A nanobody against a Sphingomonadales ribosome-associated heat shock protein

The surface this nanobody covers is a patch of strands bearing isoleucine and valine side chains, edged by loops with charged and polar residues. It belongs to a Sphingomonadales ribosome-associated heat shock protein implicated in recycling the 50S subunit.

The target sequence, which may be one domain of the protein: MRLDRLLVYLRLARTRSRACAFIEEGHIRLNGRHVRRAKEEIGIGDILVLPWGDGVRIIEILSLPDRRGPPGMARSHYRELDRSAQSAIAPNQTDD

The starting nanobody: QVQLQESGGGLVQAGGSLRLSCATSTHSSGIAVMAWFRQAPGKEREFVAVLLLSSGSTDYANSVKNRFTISRDNAKNTVYLQMNSLKPEDTAVYYCAASDFDLLLTVAKMYVNWGQGTQVTVSS

All structures, gains, losses and ties described here are computed, not measured. Numbering runs sequentially along each chain and follows no antibody scheme. Each variant is made from, and compared with, the best design so far, called the reference.

The starting design meets the target through CDR3. Its Asp100 forms a salt bridge with target Arg29, and its Phe101 lies against Arg29 and Val49. Binder Lys109 hydrogen-bonds to the backbone of target Gly45 and rests on Ile47. Binder Met110 covers target Ile47 and Val49, and binder Val112 sits against target Gly32 and Arg33.

The first variant combines D59N, L105M and V112W, and is a poorer predicted binder. In the reference, Asp59 in CDR2 has no steady partner, Leu105 only grazes target Ala85, and Val112 lies on the target's Gly32 and Arg33 loop. The variant cannot be placed reliably. Tryptophan may be too large beside that loop, though its effect is not separated from the other changes.

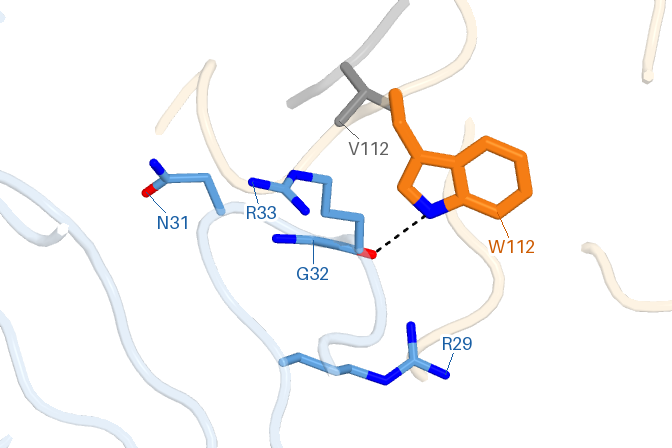
V112W near target Arg29, Asn31, Gly32 and Arg33, with the old side chain gray, the new one orange and target residues blue. Dashes in these pictures mark polar contacts in a single prediction; some don't hold up in repeat predictions, and the text doesn't count them.

D100Y, F101Q and L103V together are disfavored by the calculation, which finds no dependable binding mode. Tyrosine lacks the charge that pairs Asp100 with target Arg29, and glutamine puts a polar amide where Phe101 covers target Val49. Valine shortens Leu103, which only brushes target Val56, Ile58 and Gln86. Any of these could contribute.

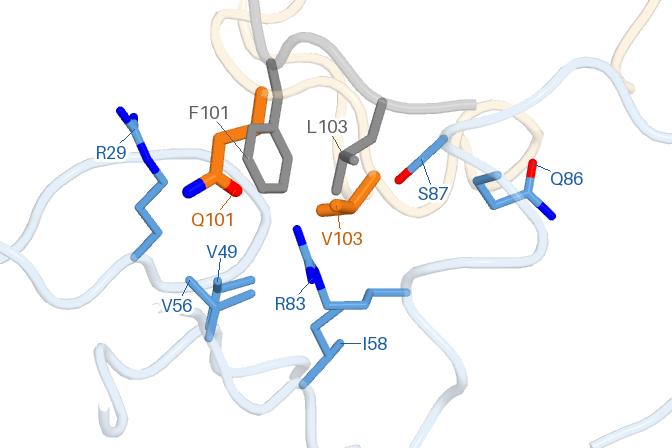
L103V and F101Q with target Arg29, Val49, Val56 and Ile58.

For L105S alone, the predicted effect is negative. Leu105 has only marginal contact with target Ala85, yet with serine the nanobody's placement becomes uncertain. So faint a contact does not explain the result.

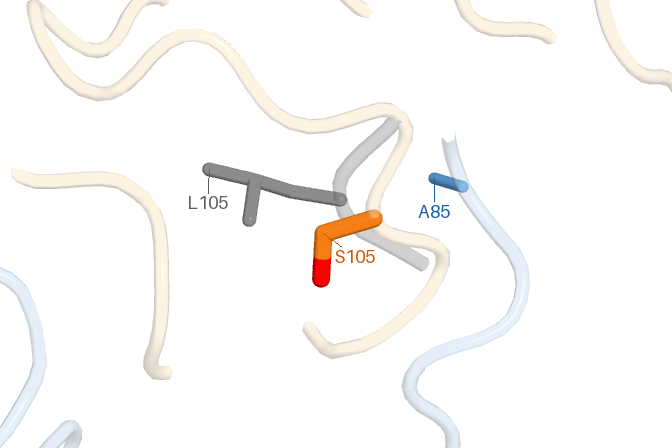
L105S beside target Ala85.

Combining L103M, L105W and M110W gives a poorer predicted binder, with no trustworthy model of the complex. Both leucines are peripheral in the reference, whereas Met110 sits directly on target Ile47 and Val49. A rigid indole may fit those strands less well than methionine does, but the three changes cannot be told apart.

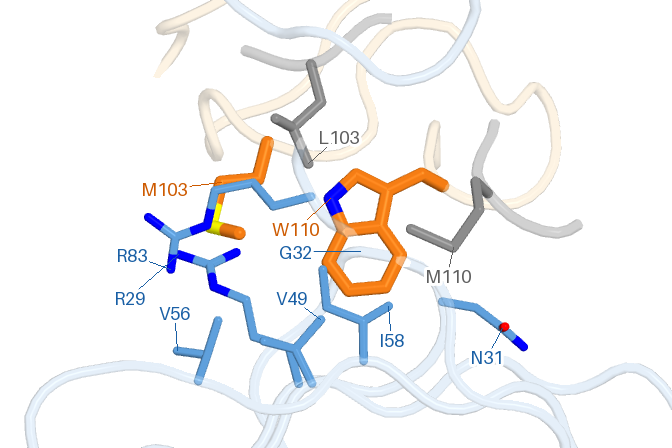
M110W and L103M with target residues including Val49, Val56 and Ile58.

M110L on its own is favored by the calculation and becomes the reference. Where methionine touches target Ile47 and Val49, leucine keeps Ile47. The nanobody shifts, and its Phe101 now also reaches target Val56. Leucine is similarly hydrophobic but shorter and less flexible, which may let CDR3 settle better on the strands.

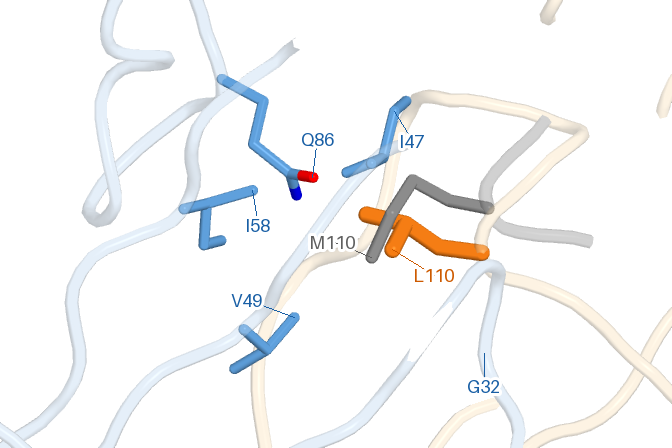
M110L with target Gly32, Ile47, Val49, Ile58 and Gln86.

Adding F101M makes a better predicted binder, and the change is carried forward. Phenylalanine contacts target Arg29, Val49 and Val56, while methionine retains Arg29 and Val49. The gain therefore does not come from new partners. A flexible chain may simply follow the aliphatic stem of the arginine more comfortably than a ring.

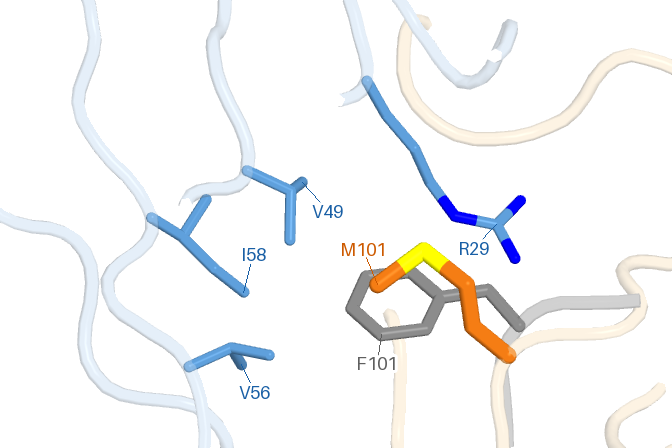
F101M with target Arg29, Val49, Val56 and Ile58.

The variant with L103P, L104M and L110I is strongly disfavored, and its position on the target is unresolved. In the reference, Leu103 skims target Val56 and Ile58, Leu104 skims target Arg83 and Gln86, and Leu110 now rests on target Ile47 and Ile58. Proline could distort the CDR3 backbone, and isoleucine, which branches closer to the backbone, could spoil the fit at 110. Neither idea is tested alone.

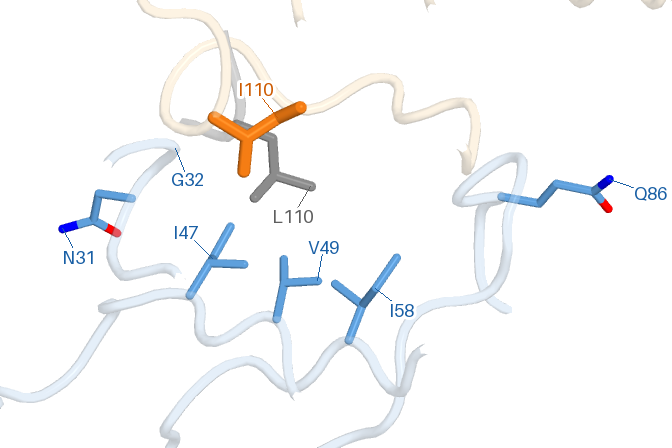
L110I with target residues including Ile47, Val49 and Ile58.

L105S, now made alongside Met101 and Leu110, again has a negative predicted effect. Leucine lightly touches target Gln86, and serine finds no lasting partner. Binder Leu103 gains firmer contact with target Val56, but this apparently does not compensate. A hydroxyl with nothing to bond to may offer less than even a loosely placed leucine.

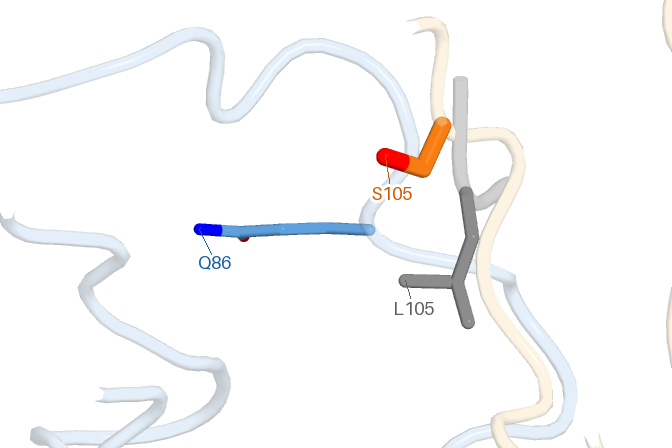
L105S beside target Gln86.

D59L, L103F and L105S together give a better predicted binder, and all three enter the reference. Asp59 only approaches target Ser84, whereas Leu59 makes a hydrophobic contact with target Ile89. Phe103 spreads across target Val49, Val56 and Ile58, a patch the smaller leucine hardly reaches. The nanobody repositions, and its Ser105 and Thr106 both hydrogen-bond to target Asp82, while its Met101 gives up Val49. Serine is disfavored twice as a single change, so its new bond probably depends on the accompanying changes. How the credit divides is unknown.

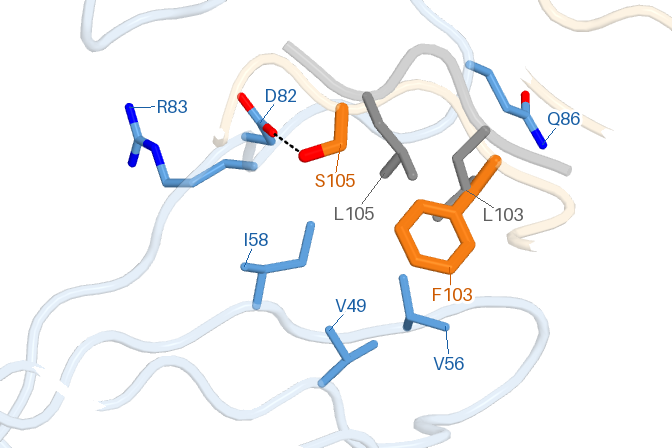
L103F and L105S with target Val49, Val56, Ile58 and Asp82.

V112E produces a much poorer predicted binder. Valine rests against target Gly32, and glutamate touches both Gly32 and Arg33 as the nanobody moves. Despite the nearby arginine, no salt bridge appears. The likely cost is a carboxylate held against the loop without a good polar partner, together with the displacement of the binder.

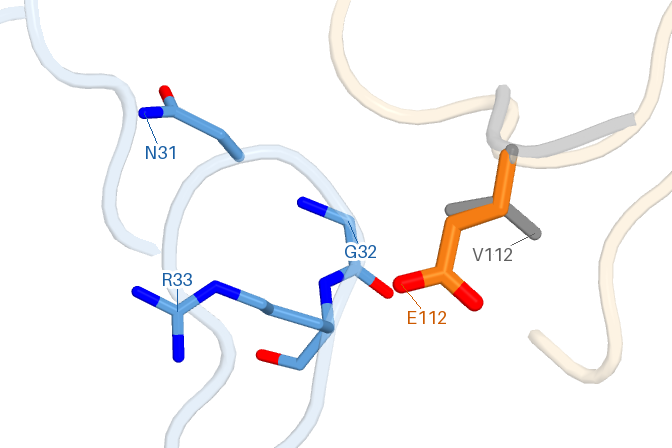
V112E with target Asn31, Gly32 and Arg33.

The predicted effect of L110Q is strongly negative, and no reliable complex emerges. In the current reference, Leu110 contacts target Ile47, Val49 and Ile58. Glutamine is of similar size, but these side chains offer its amide no hydrogen bonds, so burying it there is probably costly.

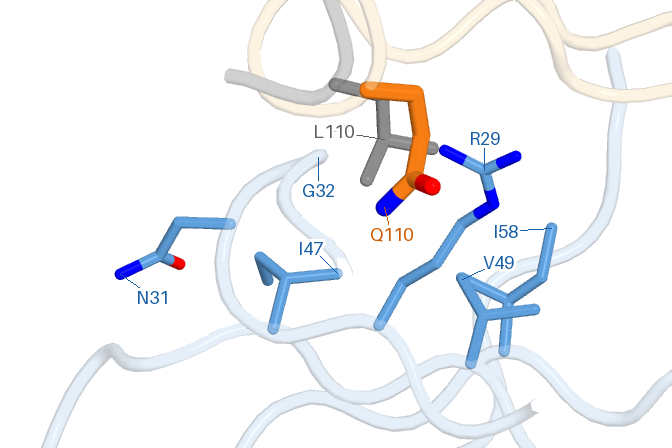
L110Q with target residues including Ile47, Val49 and Ile58.

T58M, in CDR2, is neutral in the calculation and is not kept. Neither threonine nor methionine makes a persistent contact with the target, which fits a position outside the interface.

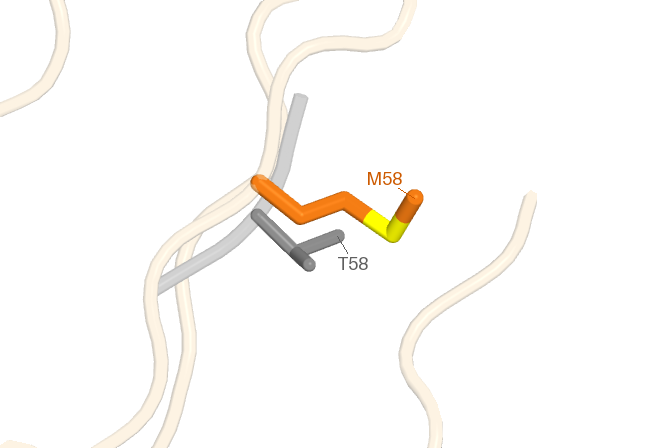
T58M, with no target residue close enough to be drawn.

Together, M101S, T106P and L110A are heavily disfavored, leaving the binding mode undetermined. Serine removes most of the side chain that lies along target Arg29. Proline has neither the hydroxyl nor the backbone NH of Thr106, a residue that bonds to target Asp82 through both side chain and backbone. Alanine is probably too short to span target Ile47, Val49 and Ile58. The loss cannot be assigned to any one of them.

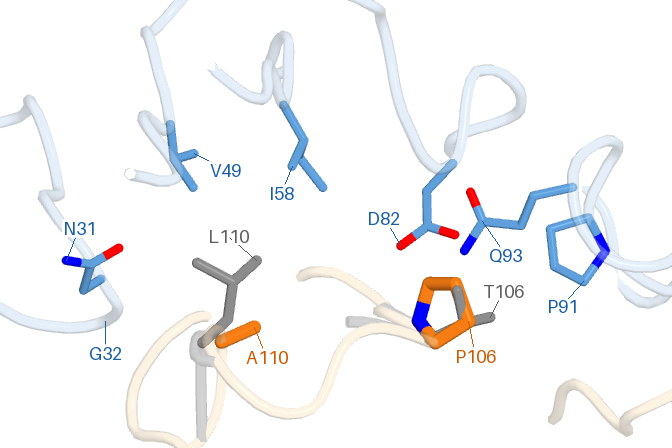
L110A and T106P laid onto the reference's pose, with target residues including Val49, Ile58 and Asp82.

With D100T alone, the nanobody is a far poorer predicted binder. Neutral threonine cannot replace the salt bridge from Asp100 to target Arg29, and the model no longer settles on an orientation. This single change suggests that the charge pair helps anchor CDR3.

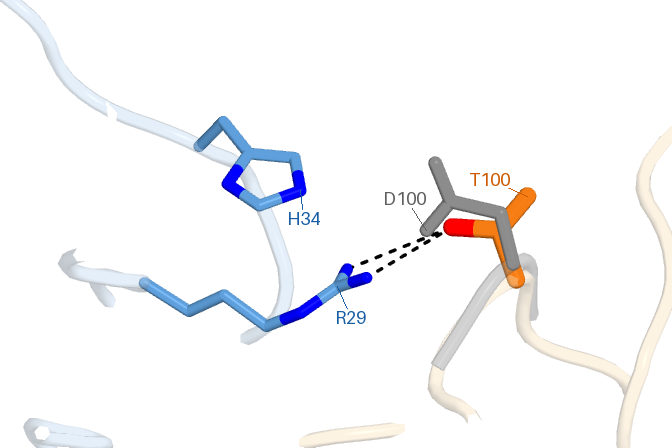
D100T with target Arg29 and His34.

L59D, M101L and F103L in combination have a large negative predicted effect. Asp59 trades the contact with target Ile89 for glancing ones with Arg83 and Ser84. Leu103 keeps target Ile58 and meets Arg83, but leaves Val49 and Val56, while Leu101 touches target Arg29 and Val49. In the shifted complex, binder Ser105 and Thr106 lose their hydrogen bonds to target Asp82. Those bonds may thus rely on the seating provided by Leu59 or Phe103, although M101L could also play a part.

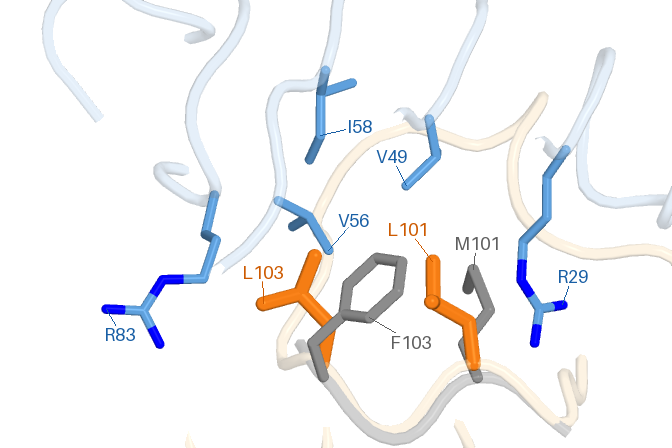
F103L and M101L with target Arg29, Val49, Val56, Ile58 and Arg83.

V107I is disfavored by the calculation. Valine, in CDR3, lies against target Ile47 and Leu81, while isoleucine meets Ile58, Leu81 and Arg83. The binder moves so that its Ser105 and Thr106 hydrogen-bond to the backbone of target Arg83, and its Phe103 leaves Val49, Val56 and Ile58 for that same arginine. One extra carbon seems enough to lever the ring off the hydrophobic patch, a loss the new bonds apparently do not repay.

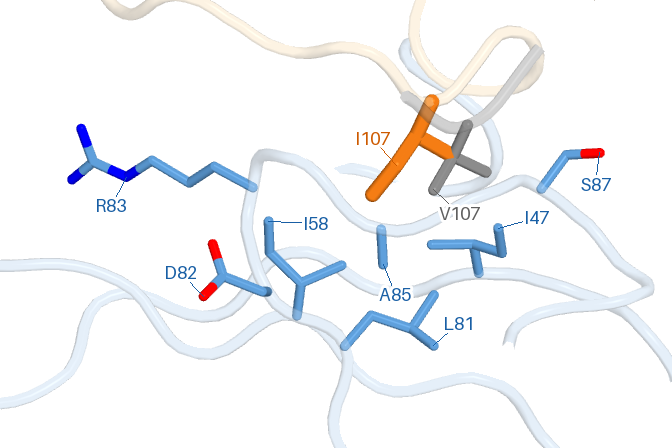
V107I with target residues including Ile47, Ile58, Leu81 and Arg83.

S99D gives a much poorer predicted binder that cannot be positioned with confidence. Ser99 is just within reach of target Arg29, so an acid might seem to suit it. That slight contact does not account for the loss, though a second carboxylate beside binder Asp100 could disturb the loop or the existing salt bridge.

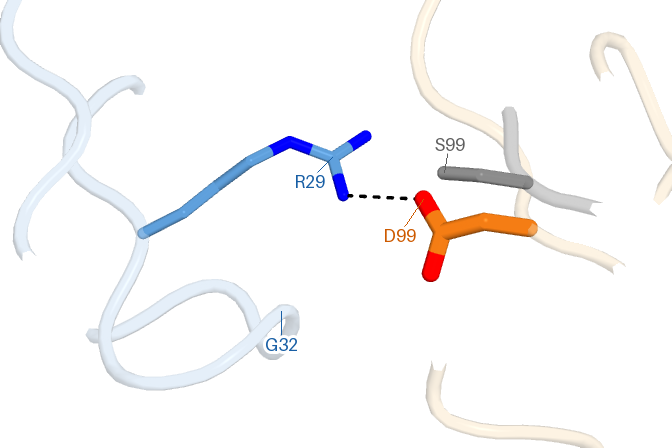
S99D with target Arg29 and Gly32.

For K109R, the predicted effect is negative. Arginine preserves lysine's hydrogen bond to the backbone of target Gly45 and its contact with Ile47, and also reaches target Asn31. The contacts give no evident reason for the decline.

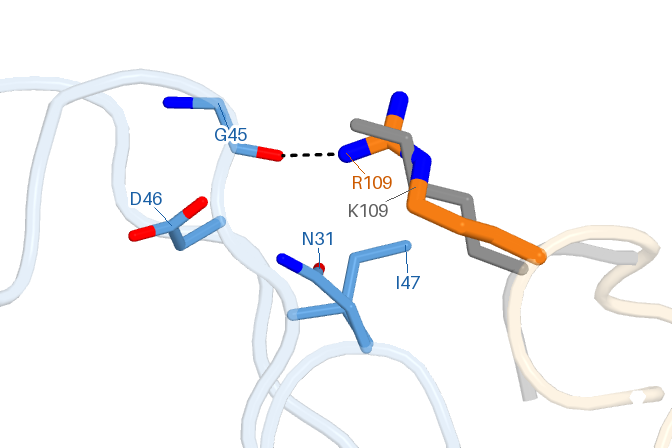
K109R with target Asn31, Gly45, Asp46 and Ile47.

The best design overall carries D59L, F101M, L103F, L105S and M110L. It is a far better predicted binder than the starting nanobody, and its interface is modelled with confidence.

Its sequence: QVQLQESGGGLVQAGGSLRLSCATSTHSSGIAVMAWFRQAPGKEREFVAVLLLSSGSTLYANSVKNRFTISRDNAKNTVYLQMNSLKPEDTAVYYCAASDMDFLSTVAKLYVNWGQGTQVTVSS

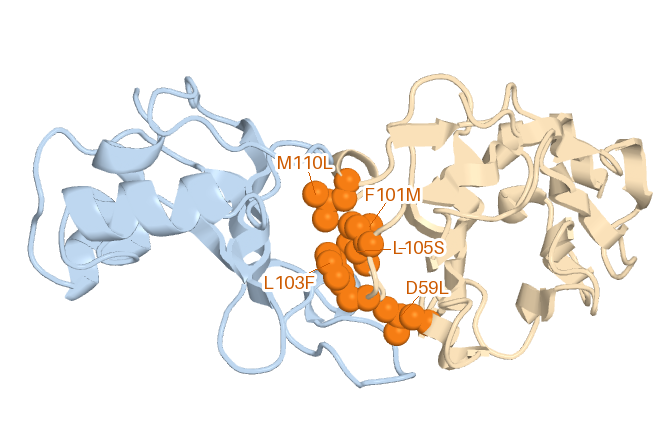
The whole final complex, with the target pale blue, the binder pale orange and the side chains that differ from the start as orange spheres.

Against this target, the predictions favor a CDR3 that covers the hydrophobic strands with closely fitted nonpolar side chains. Binder Leu110 lies on target Ile47, Val49 and Ile58, binder Phe103 on Val49, Val56 and Ile58, and binder Val107 on Ile47 and Leu81. From CDR2, Leu59 adds a contact with target Ile89. Leu110 and Val107 are supported by single changes, whereas Leu59, Phe103 and Ser105 are favored only as a set.

Around that core, the predictions favor an aspartate at binder position 100 to pair with target Arg29, a methionine at 101 along the same arginine, and a lysine at 109 for the backbone of target Gly45. Small hydroxyl side chains at 105 and 106 suit target Asp82, provided the loop is seated to reach it. The calculation argues against a polar residue at 110, losing the charge at 100, adding acids at 99 or 112 merely because an arginine is near, and even modest enlargements at 107 or 109.